The starting design, a minibinder of 79 residues, lay with three helices against a peptidase S24/S26A/S26B/S26C domain-containing protein from Nitrosomonadales, possibly represented here by a single domain. Binding was never measured: every structure and outcome below came from a prediction.

Target: MLLSDLILKQRLDHWGIGSDSDVARHTVREPAQPPFGFVLVPRYDVAASMGNGAVIHSEQVVDHLAFREEWVRTELGANPKNLVLISAIGDSMEPTLRAGDLLLIDRSTAGVKQDAIYAFATNNELRVKRMQLRMDGSVVVKSDNPQYDPETLSADIASALHIVGRVVWSGRRM

Starting design: SEEKLEEFKKEHEKYADELIERAKKHPEYIFEEIFMEFQFFKYNYADPDISAEEIVDKFLDIMAPTLDKIKEVLEALKQ

The predicted pose of the binder on its target:
């Protein structure tokens, strides 16, 4: 953990905000400053984060990628400060997403407000599914892989779901 | 620079209400949410030549109004 991270953690005690989360074994290097017109988006190791009972943990930052700020704002319609990168796990979103795909997650919303692919936490497990908002406020949770059955969540259950964010972009190493 | 800090402040203000709502719904994750915003601030807005303590001071100067509201939320949830 970097010195500034430790100082912030201590200072947050003033607001009653704290974490005794297990310390990640990975060392995060200080990032280079972004080139003009670019922003740096942190990439997280989700598997290690879930082992600590948190979906995303600051000490699990593996790397960062640079994106042109204007592209993020205009083409993705996202605020760069709300973006994180994770790797896709499993096969439930095949053929749309494959294991190892990089996913850009826009954390700016905690609810399903449009039909899209969302990352969400349940039982300390990160999941990525397509969600369809119905007119009665219920949400249909779909896997793009037809081997998996859809599930409909009532409006009350859907509103309580821990949405990490909306998947706004994916990249795949070929 | 002061321009970068003001830019971050404006961007944070757009998100502040959402962060407060996340604290109400999922108080167990609020530390991680704030810490992730700090990483983004540190990587993209903070002057690379200032001390660790000064980076935190500048971040918290911007965040304090939102953190005050989150403190109220967390205290209300205890009872």
């Amino acid at each position: 953990m970097l010195l500034s991270d430790l100082i912030l953690k201590q200072r947050l005690d003033h607001w009653g905000i704290g974490s005794d989360s297990d310390v990640a074994r990975h060392t995060v290097r200080e990032p280079a400053q972004p080139p003009f017109g670019f922003v740096l988006v942190p990439r997280y190791d989700v598997a290690a984060s879930m082992g600590n009972g948190a979906v995303i943990h600051s000490e699990q930052v593996v790397d960062h990628l640079a994106f042109r700020e204007e592209w993020v704002r205009t083409e993705l319609g996202a605020n760069p400060k709300n973006l994180v990168l994770i790797s896709a796990i499993g096969d439930s979103m095949e053929p749309t997403l494959r294991a190892g795909d990089l996913l850009l997650i826009d954390r700016s919303t905690a609810g399903v407000k449009q039909d899209a692919i969302y990352a969400f936490a349940t039982n300390n497990e990160l999941r990525v599914k397509r969600m369809q908002l119905r007119m009665d406020g219920s949400v249909v949770v779909k896997s793009d892989n037809p081997q998996y059955d859809p599930e409909t969540l009532s409006a009350d259950i859907a509103s309580a779901l821990h949405i990490v964010g909306r998947v706004v972009w994916s990249g795949r190493r070929m | 620079s002061e321009e970068k800090l003001e830019e971050f402040k404006k961007e944070h203000e757009k998100y502040a209400d959402e962060l407060i709502e996340r604290a109400k719904k999922h108080p167990e994750y609020i530390f991680e949410e704030i810490f992730m915003e700090f990483q983004f601030f540190k990587y993209n807005y903070a002057d690379p030549d200032i001390s660790a303590e000064e980076i935190v001071d500048k971040f918290l100067d911007i965040m304090a109004p939102t953190l005050d509201k989150i403190k109220e939320v967390l205290e209300a949830l205890k009872q």

The binder's first helix reached the target's Arg73, Lys81 and Ala110. Its second ran through the middle of the site, and its third lay along the target helix bearing Leu8, Arg11 and Trp15. Each round made substitutions in the incumbent, the best design so far, and these were kept only if the variant came out ahead.

Round 1 introduced p.Tyr29Asn/p.Asp68Asn. In the second helix, Tyr29 had rested against target Ala54 and His162; in the third, Asp68 had hydrogen-bonded to target Trp15. The pair was expected to hurt. No reliable placement emerged, and either the lost ring or the lost charge could have been responsible.

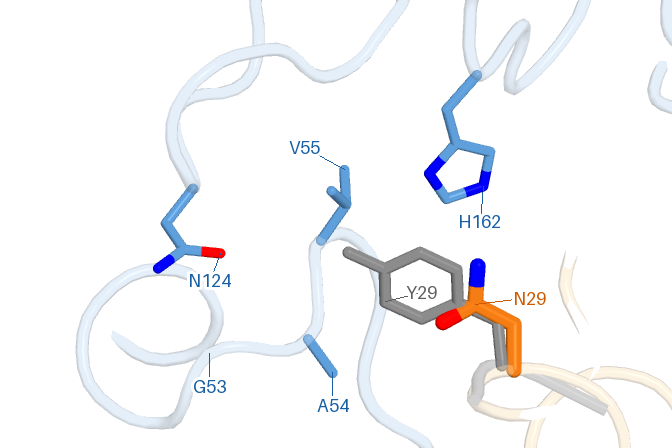
The p.Tyr29Asn substitution near target Ala54 and His162, with the old side chain gray, the new one orange and target residues blue. Only one of the repeated predictions is pictured each time, with dashes for its possible hydrogen bonds; the text counts only contacts that most of the models share.

In round 2, p.Phe38Leu replaced a second-helix ring that touched target Ser4 and Leu8. It came out behind in the prediction. Leucine reached only Leu8, but other replacements here also lost Ser4 without an overall penalty, so the contacts did not explain the result.

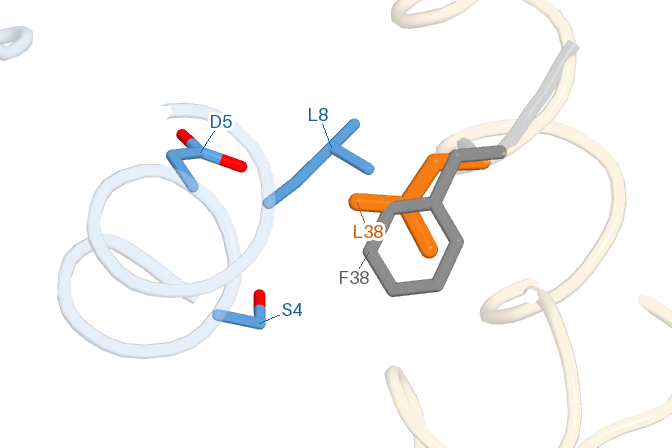
The p.Phe38Leu substitution beside target Ser4, Asp5 and Leu8.

Round 3, p.Phe38Asn/p.Pro48Asn, altered the same ring and a loop proline lying against target Gln33. The prediction was essentially unchanged. Asn38 still touched target Leu8, although binder Phe35 no longer did, and Asn48 hydrogen-bonded to Gln33. That bond may have offset the poorer packing.

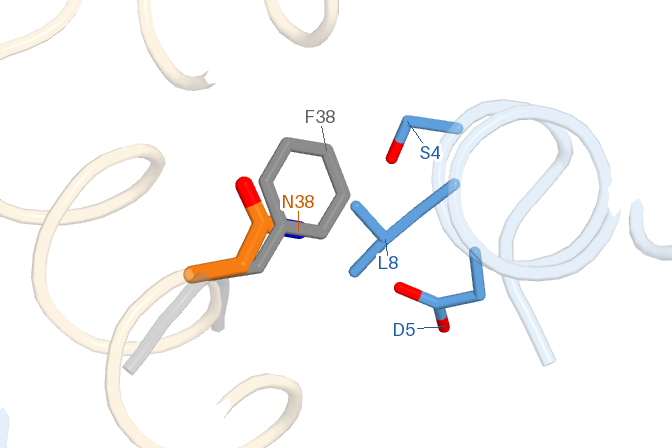
The p.Phe38Asn substitution with target Ser4, Asp5 and Leu8.

With p.Glu37Tyr/p.Leu67Tyr, round 4 changed a second-helix salt bridge partner of target Lys81 and a third-helix neighbor of target Trp15. The variant was expected to hurt and could not be placed with confidence. Tyrosine cannot form a salt bridge and needs more room than leucine, so either substitution was a plausible cause.

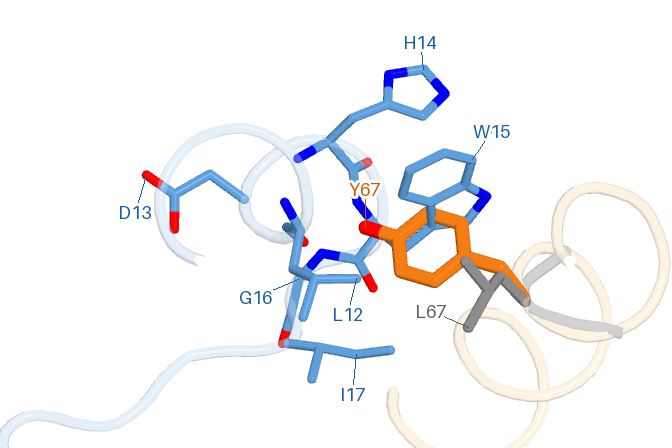
The p.Leu67Tyr substitution overlaid on the incumbent's pose, near target Leu12, Trp15 and Ile17.

Round 5 combined p.Tyr15Gln/p.Glu33His/p.Val56Tyr, one in each helix. Tyr15 had touched target Lys81 and Ser108, Glu33 had paired with target Arg107, and Val56 had nestled against target Ser4, Ile7 and Leu8. In the prediction this combination came out behind, its position uncertain. A missing negative charge or a ring crowded into valine's space might have been to blame.

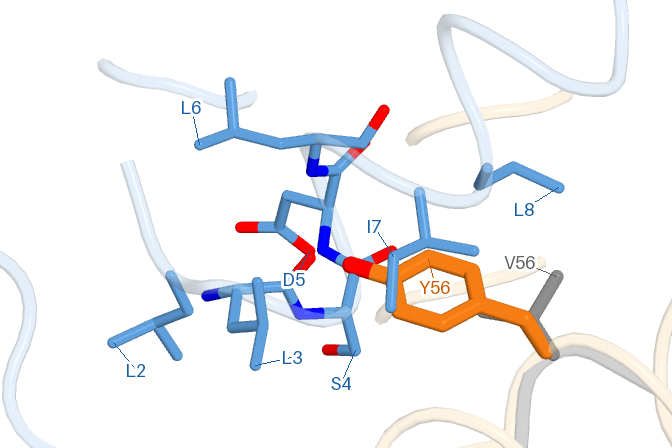
The p.Val56Tyr substitution laid onto the incumbent's pose, beside target Ser4, Ile7 and Leu8.

Round 6 made p.Leu60Pro, where the third helix met target Leu8, Arg11 and Trp15. This substitution was expected to hurt. No dependable arrangement was found, probably because proline lacks a backbone amide hydrogen and distorts a helix, besides offering less nonpolar surface.

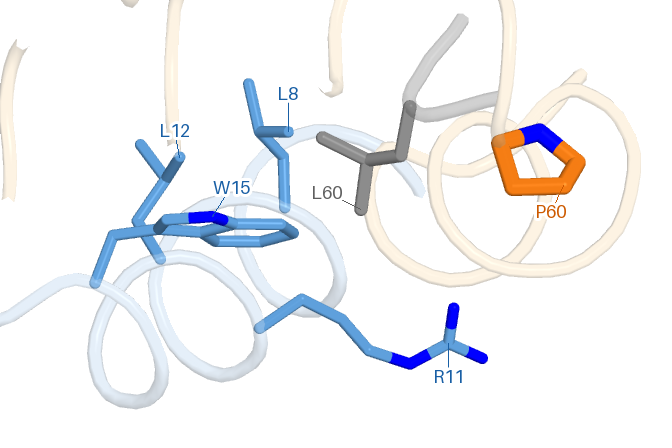
The p.Leu60Pro substitution superimposed on the incumbent's pose, with target Leu8, Arg11 and Trp15.

Round 7 tried p.Phe38Leu/p.Tyr45Phe in the second helix. Phe38 had contacted target Ser4 and Leu8, whereas Tyr45 had no consistent partner on the target. The pair came out far behind in the prediction, with no settled placement. Since Leu38 alone had cost less, removing the Tyr45 hydroxyl apparently added harm in this setting, for reasons the contacts left open.

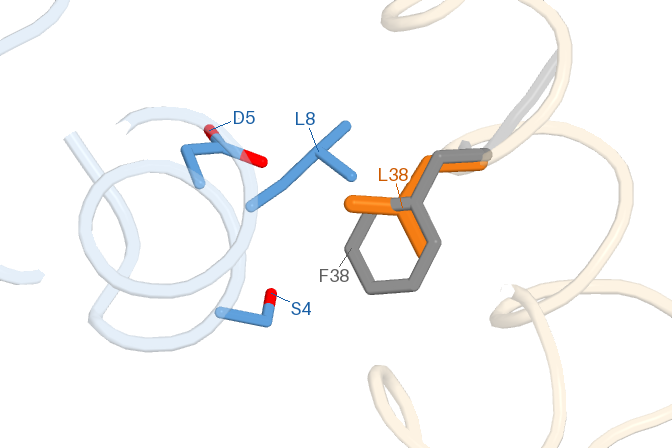
The p.Phe38Leu substitution facing target Ser4, Asp5 and Leu8.

In round 8 came p.Lys25Ser/p.Asp57Gln/p.Leu60Asp. Lys25, in the first helix, had only grazed target Ser159; Asp57 had formed a salt bridge with target Arg11; Leu60 had covered target Leu8, Arg11 and Trp15. The set was expected to hurt. Ser25 found no lasting partner, Gln57 hydrogen-bonded to Arg11, and Asp60 took over the salt bridge but left Leu8 and Trp15. Binder Asp68 and Lys71 also lost their hydrogen bonds to the target. A charge probably suited this largely nonpolar patch poorly, though Asp60 was not tested alone.

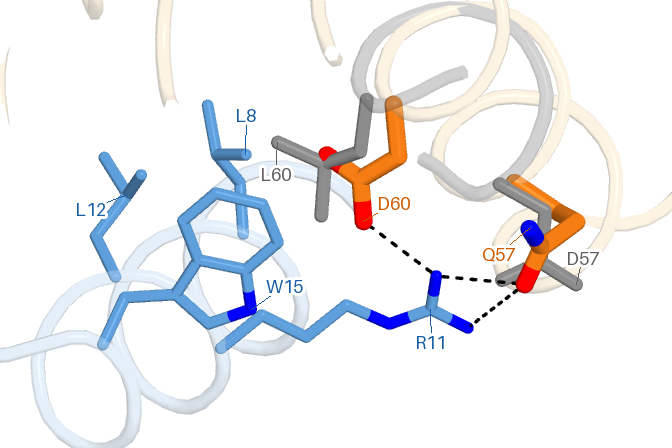
The p.Leu60Asp/p.Asp57Gln substitutions alongside target Leu8, Arg11 and Trp15.

Round 9 brought p.Tyr15Phe/p.Met36Gln/p.Phe40Thr. Tyr15 had touched target Lys81 and Ser108. In the second helix, Met36 had lain against target Tyr44, Ile56 and Arg107, and Phe40 against target Pro80 and Lys81. The variant came out about level with the incumbent. Phe15 retained only Ser108 and Thr40 only Lys81, while Gln36 traded Ile56 for target Val84 and hydrogen-bonded to Arg107. Binder Glu7 gained a salt bridge with target Arg73, so polar gains may have balanced lost packing.

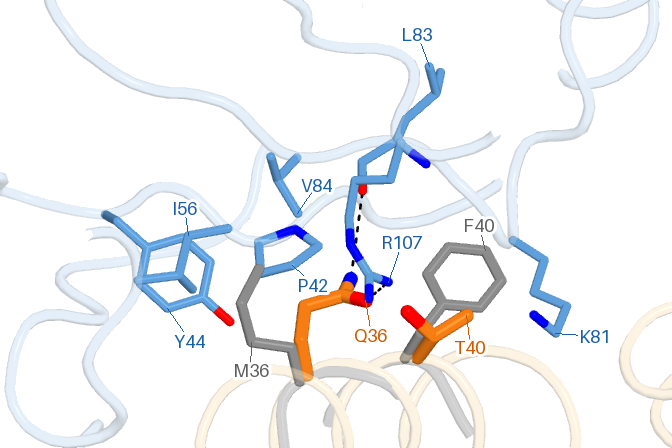
The p.Met36Gln/p.Phe40Thr substitutions among target Tyr44, Lys81, Val84 and Arg107.

Round 10, p.Met36Glu/p.Phe40Arg/p.Ala64Leu, changed the methionine by target Tyr44, Ile56 and Arg107, the ring by target Pro80 and Lys81, and a third-helix alanine that skimmed target Trp15. The prediction put it behind and gave no trustworthy placement. Neutral polar residues had been tolerated at 36 and 40, which cast suspicion on the charges, particularly arginine beside Lys81, although the bulkier Leu64 could also have interfered.

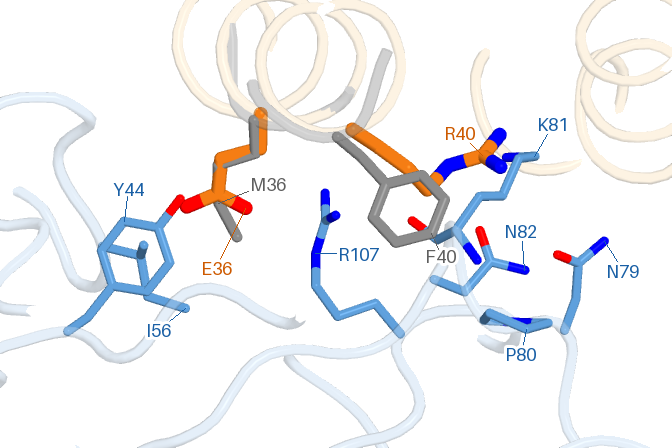
The p.Met36Glu/p.Phe40Arg substitutions overlaid on the incumbent's pose, near target Tyr44, Ile56, Lys81 and Arg107.

For round 11, p.Tyr15Arg/p.Leu67Phe replaced the tyrosine next to target Lys81 and Ser108 and the leucine next to target Trp15. Together they were expected to hurt, and the binder's position became uncertain. Arg15 may have been repelled by Lys81, or Phe67 may have been too large, as was possible for tyrosine there.

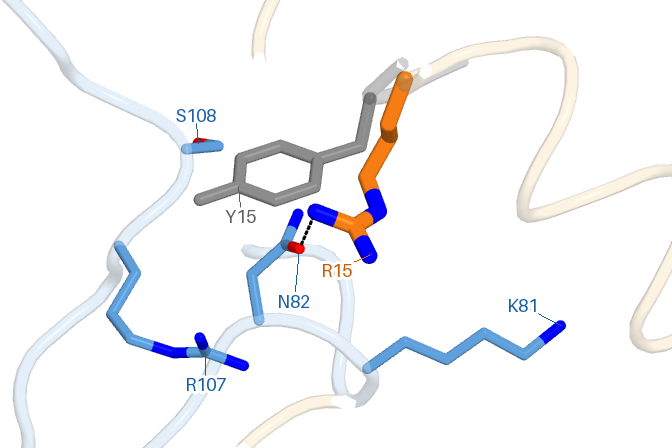
The p.Tyr15Arg substitution near target Lys81, Asn82, Arg107 and Ser108.

Round 12 paired p.Phe38Val/p.Leu60Ile. Both old residues had touched target Leu8, with Phe38 also reaching target Ser4, and Leu60 target Arg11 and Trp15. Little difference was predicted. Val38 stayed on Leu8, whereas Ile60 and binder Phe35 left it. Isoleucine still covered Arg11 and Trp15, suggesting that a nonpolar side chain there mattered more than its exact shape.

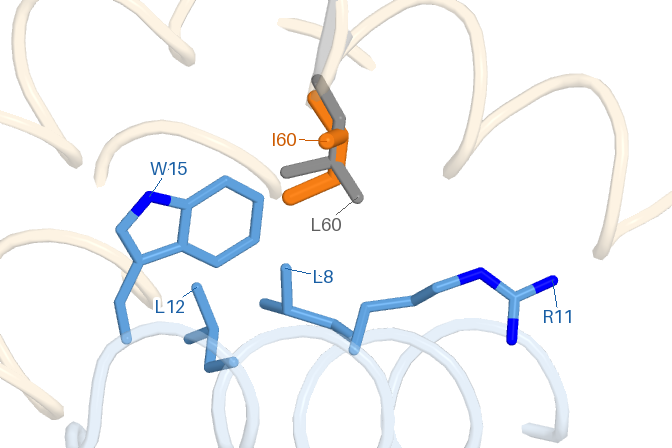
The p.Leu60Ile substitution with target Leu8, Arg11 and Trp15.

In round 13, p.Phe35Pro removed a second-helix ring set among target Asp5, Leu8 and Ser58. It came out behind in the prediction, without a credible placement. Proline likely both vacated that space and disturbed the binder's central helix.

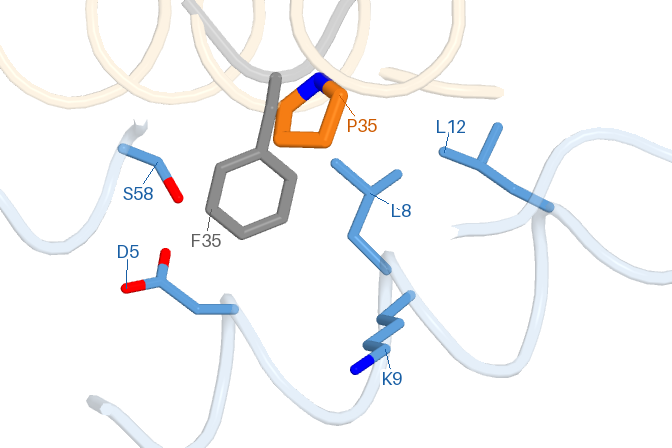
The p.Phe35Pro substitution laid onto the incumbent's pose, among target Asp5, Leu8 and Ser58.

Round 14 introduced p.Gln39Glu/p.Lys71Asn. Gln39, in the second helix, had hydrogen-bonded to target Asp5. Lys71, in the third, had leaned on target Trp15 and bonded to the backbone of target His14. The pair was expected to help and became the incumbent. Glu39 touched target Pro42 and Val61 and hydrogen-bonded to target His64, while Asn71 bonded to the Trp15 backbone. Binder Phe35 also reached target Leu12. These gains seemingly outweighed having Glu39 near the like-charged Asp5, though neither substitution could be credited alone.

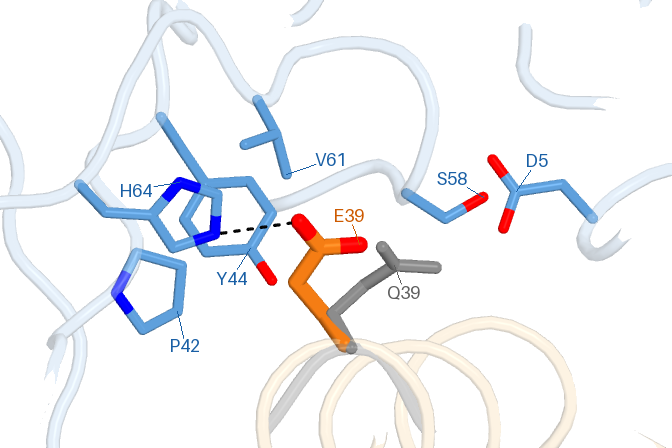
The p.Gln39Glu substitution among target Asp5, Pro42, Val61 and His64.

Round 15 applied p.Glu11Trp/p.Tyr15His/p.Asp68Leu. First-helix Glu11 had formed a salt bridge with target Arg73, hydrogen-bonded to target Asn79 and touched target Lys81. Tyr15 now lay against target Asn82 and Ser108, and Asp68 bonded to target Trp15. The combination was expected to hurt badly. Trp11 kept Lys81 and bonded to Asn82 but lost Arg73 and Asn79; His15 merely brushed Asn82; Leu68 touched Trp15 without a hydrogen bond. Giving up both carboxylates' polar links probably contributed.

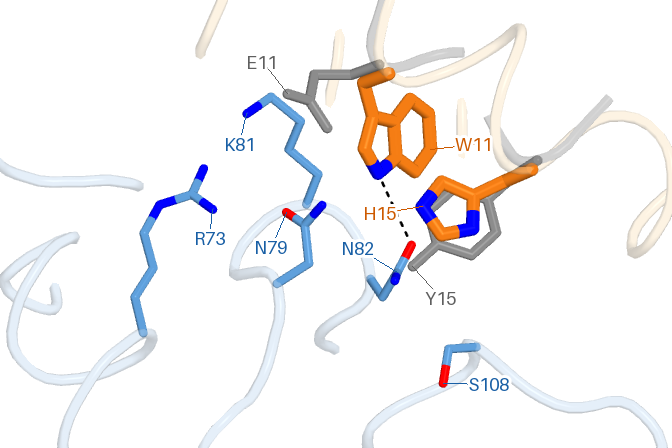
The p.Glu11Trp/p.Tyr15His substitutions near target Arg73, Asn79, Lys81 and Asn82.

Round 16, p.Glu37Asp, shortened the side chain paired with target Lys81 by one methylene. It came out ahead in the prediction and was carried forward. Asp37 formed salt bridges with both Lys81 and target Arg107, although binder Glu11 lost its packing against Lys81. The shorter reach apparently held the charge where both basic groups could share it.

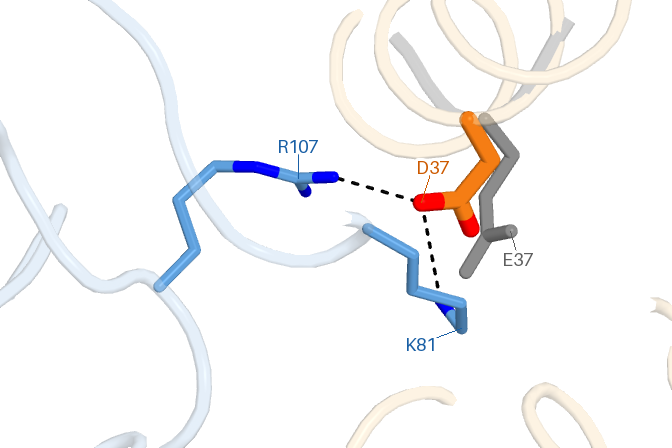
The p.Glu37Asp substitution with target Lys81 and Arg107.

Round 17 made p.His26Asn/p.Phe31Ile/p.Ile55Glu. His26, in a loop, had touched target His162 and bonded to the backbone of target Ala160 and Leu161. Second-helix Phe31 had spread over target Lys9, Leu12 and Ile17 through Ser19, while third-helix Ile55 had no regular target contact. The set was expected to help and joined the incumbent. Asn26 kept only His162 and Ile31 only Ile17 and Gly18, but Glu55 formed a salt bridge with target Arg29, and binder Glu53 regained one with target Arg11. Charge pairing may have outweighed the lost contacts, but no substitution was isolated.

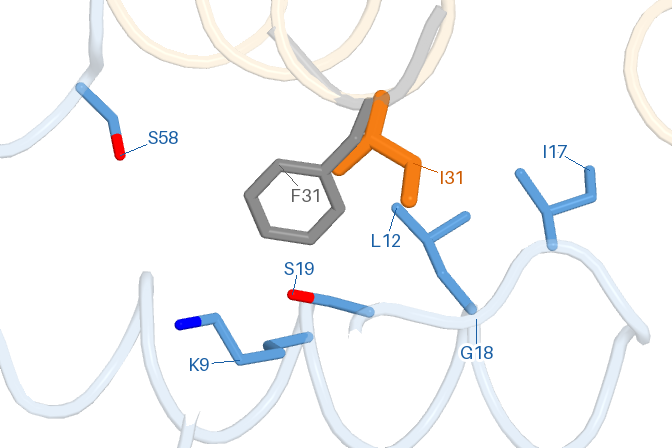
The p.Phe31Ile substitution near target Lys9, Leu12, Ile17 and Gly18.

In round 18, p.Leu67Ala trimmed a side chain that by then touched target Leu12, Trp15 and Ile17. The variant came out behind in the prediction. Alanine reached only Trp15, and binder Asn71 lost its bond to that residue's backbone. Given the earlier variants with rings here, the site appeared to suit a medium-sized aliphatic group.

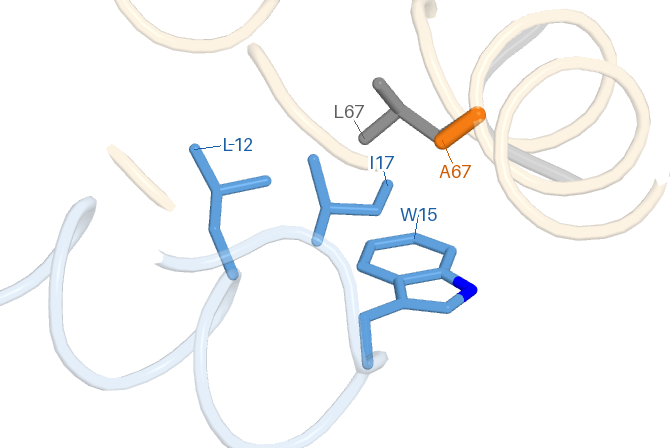
The p.Leu67Ala substitution beside target Leu12, Trp15 and Ile17.

The best design overall was that of round 17, carrying p.His26Asn/p.Phe31Ile/p.Glu37Asp/p.Gln39Glu/p.Ile55Glu/p.Lys71Asn. It came out far ahead of the starting design, with a confidently predicted interface.

Final design: SEEKLEEFKKEHEKYADELIERAKKNPEYIIEEIFMDFEFFKYNYADPDISAEEEVDKFLDIMAPTLDKINEVLEALKQ

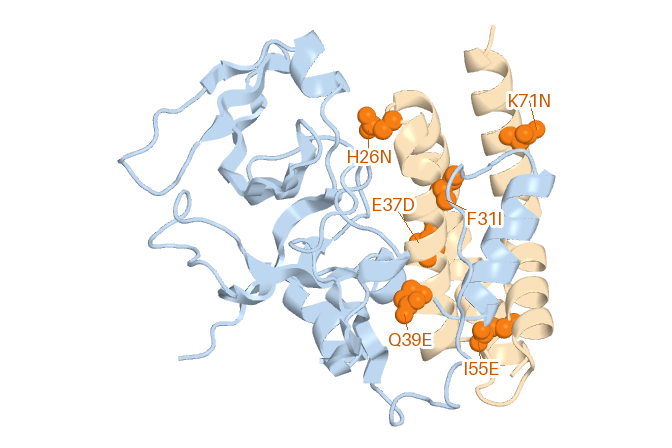
The whole final complex, with the target pale blue, the binder pale orange and side chains that differ from the start as orange spheres.

The predictions favored a binder that covered the target's Leu8, Leu12, Trp15 and Ile17 with nonpolar side chains. Binder Phe35, Val56, Leu60 and Leu67 carried much of that surface, with leucine preferred to alanine at 67 and to proline at 60. Position 38 was less clear: phenylalanine beat leucine, yet valine and asparagine were tolerated alongside other substitutions.

Around this patch, the predictions favored acids facing the target's basic residues. The clearest case was binder Asp37 between target Lys81 and Arg107. Less direct evidence supported binder Glu11 at target Arg73, Glu33 at Arg107, Glu53 and Asp57 at Arg11, and Glu55 at Arg29. Hydrogen bonds from binder Glu39 to target His64, and from binder Asp68 and Asn71 to target Trp15, completed the favored arrangement.

The predictions argued against proline in the contacting helices. More tentatively, because these substitutions came in combinations, they disfavored aromatic rings at binder positions 56 and 67, a charge at 60, arginine near target Lys81, and the removal of acids that already had a partner.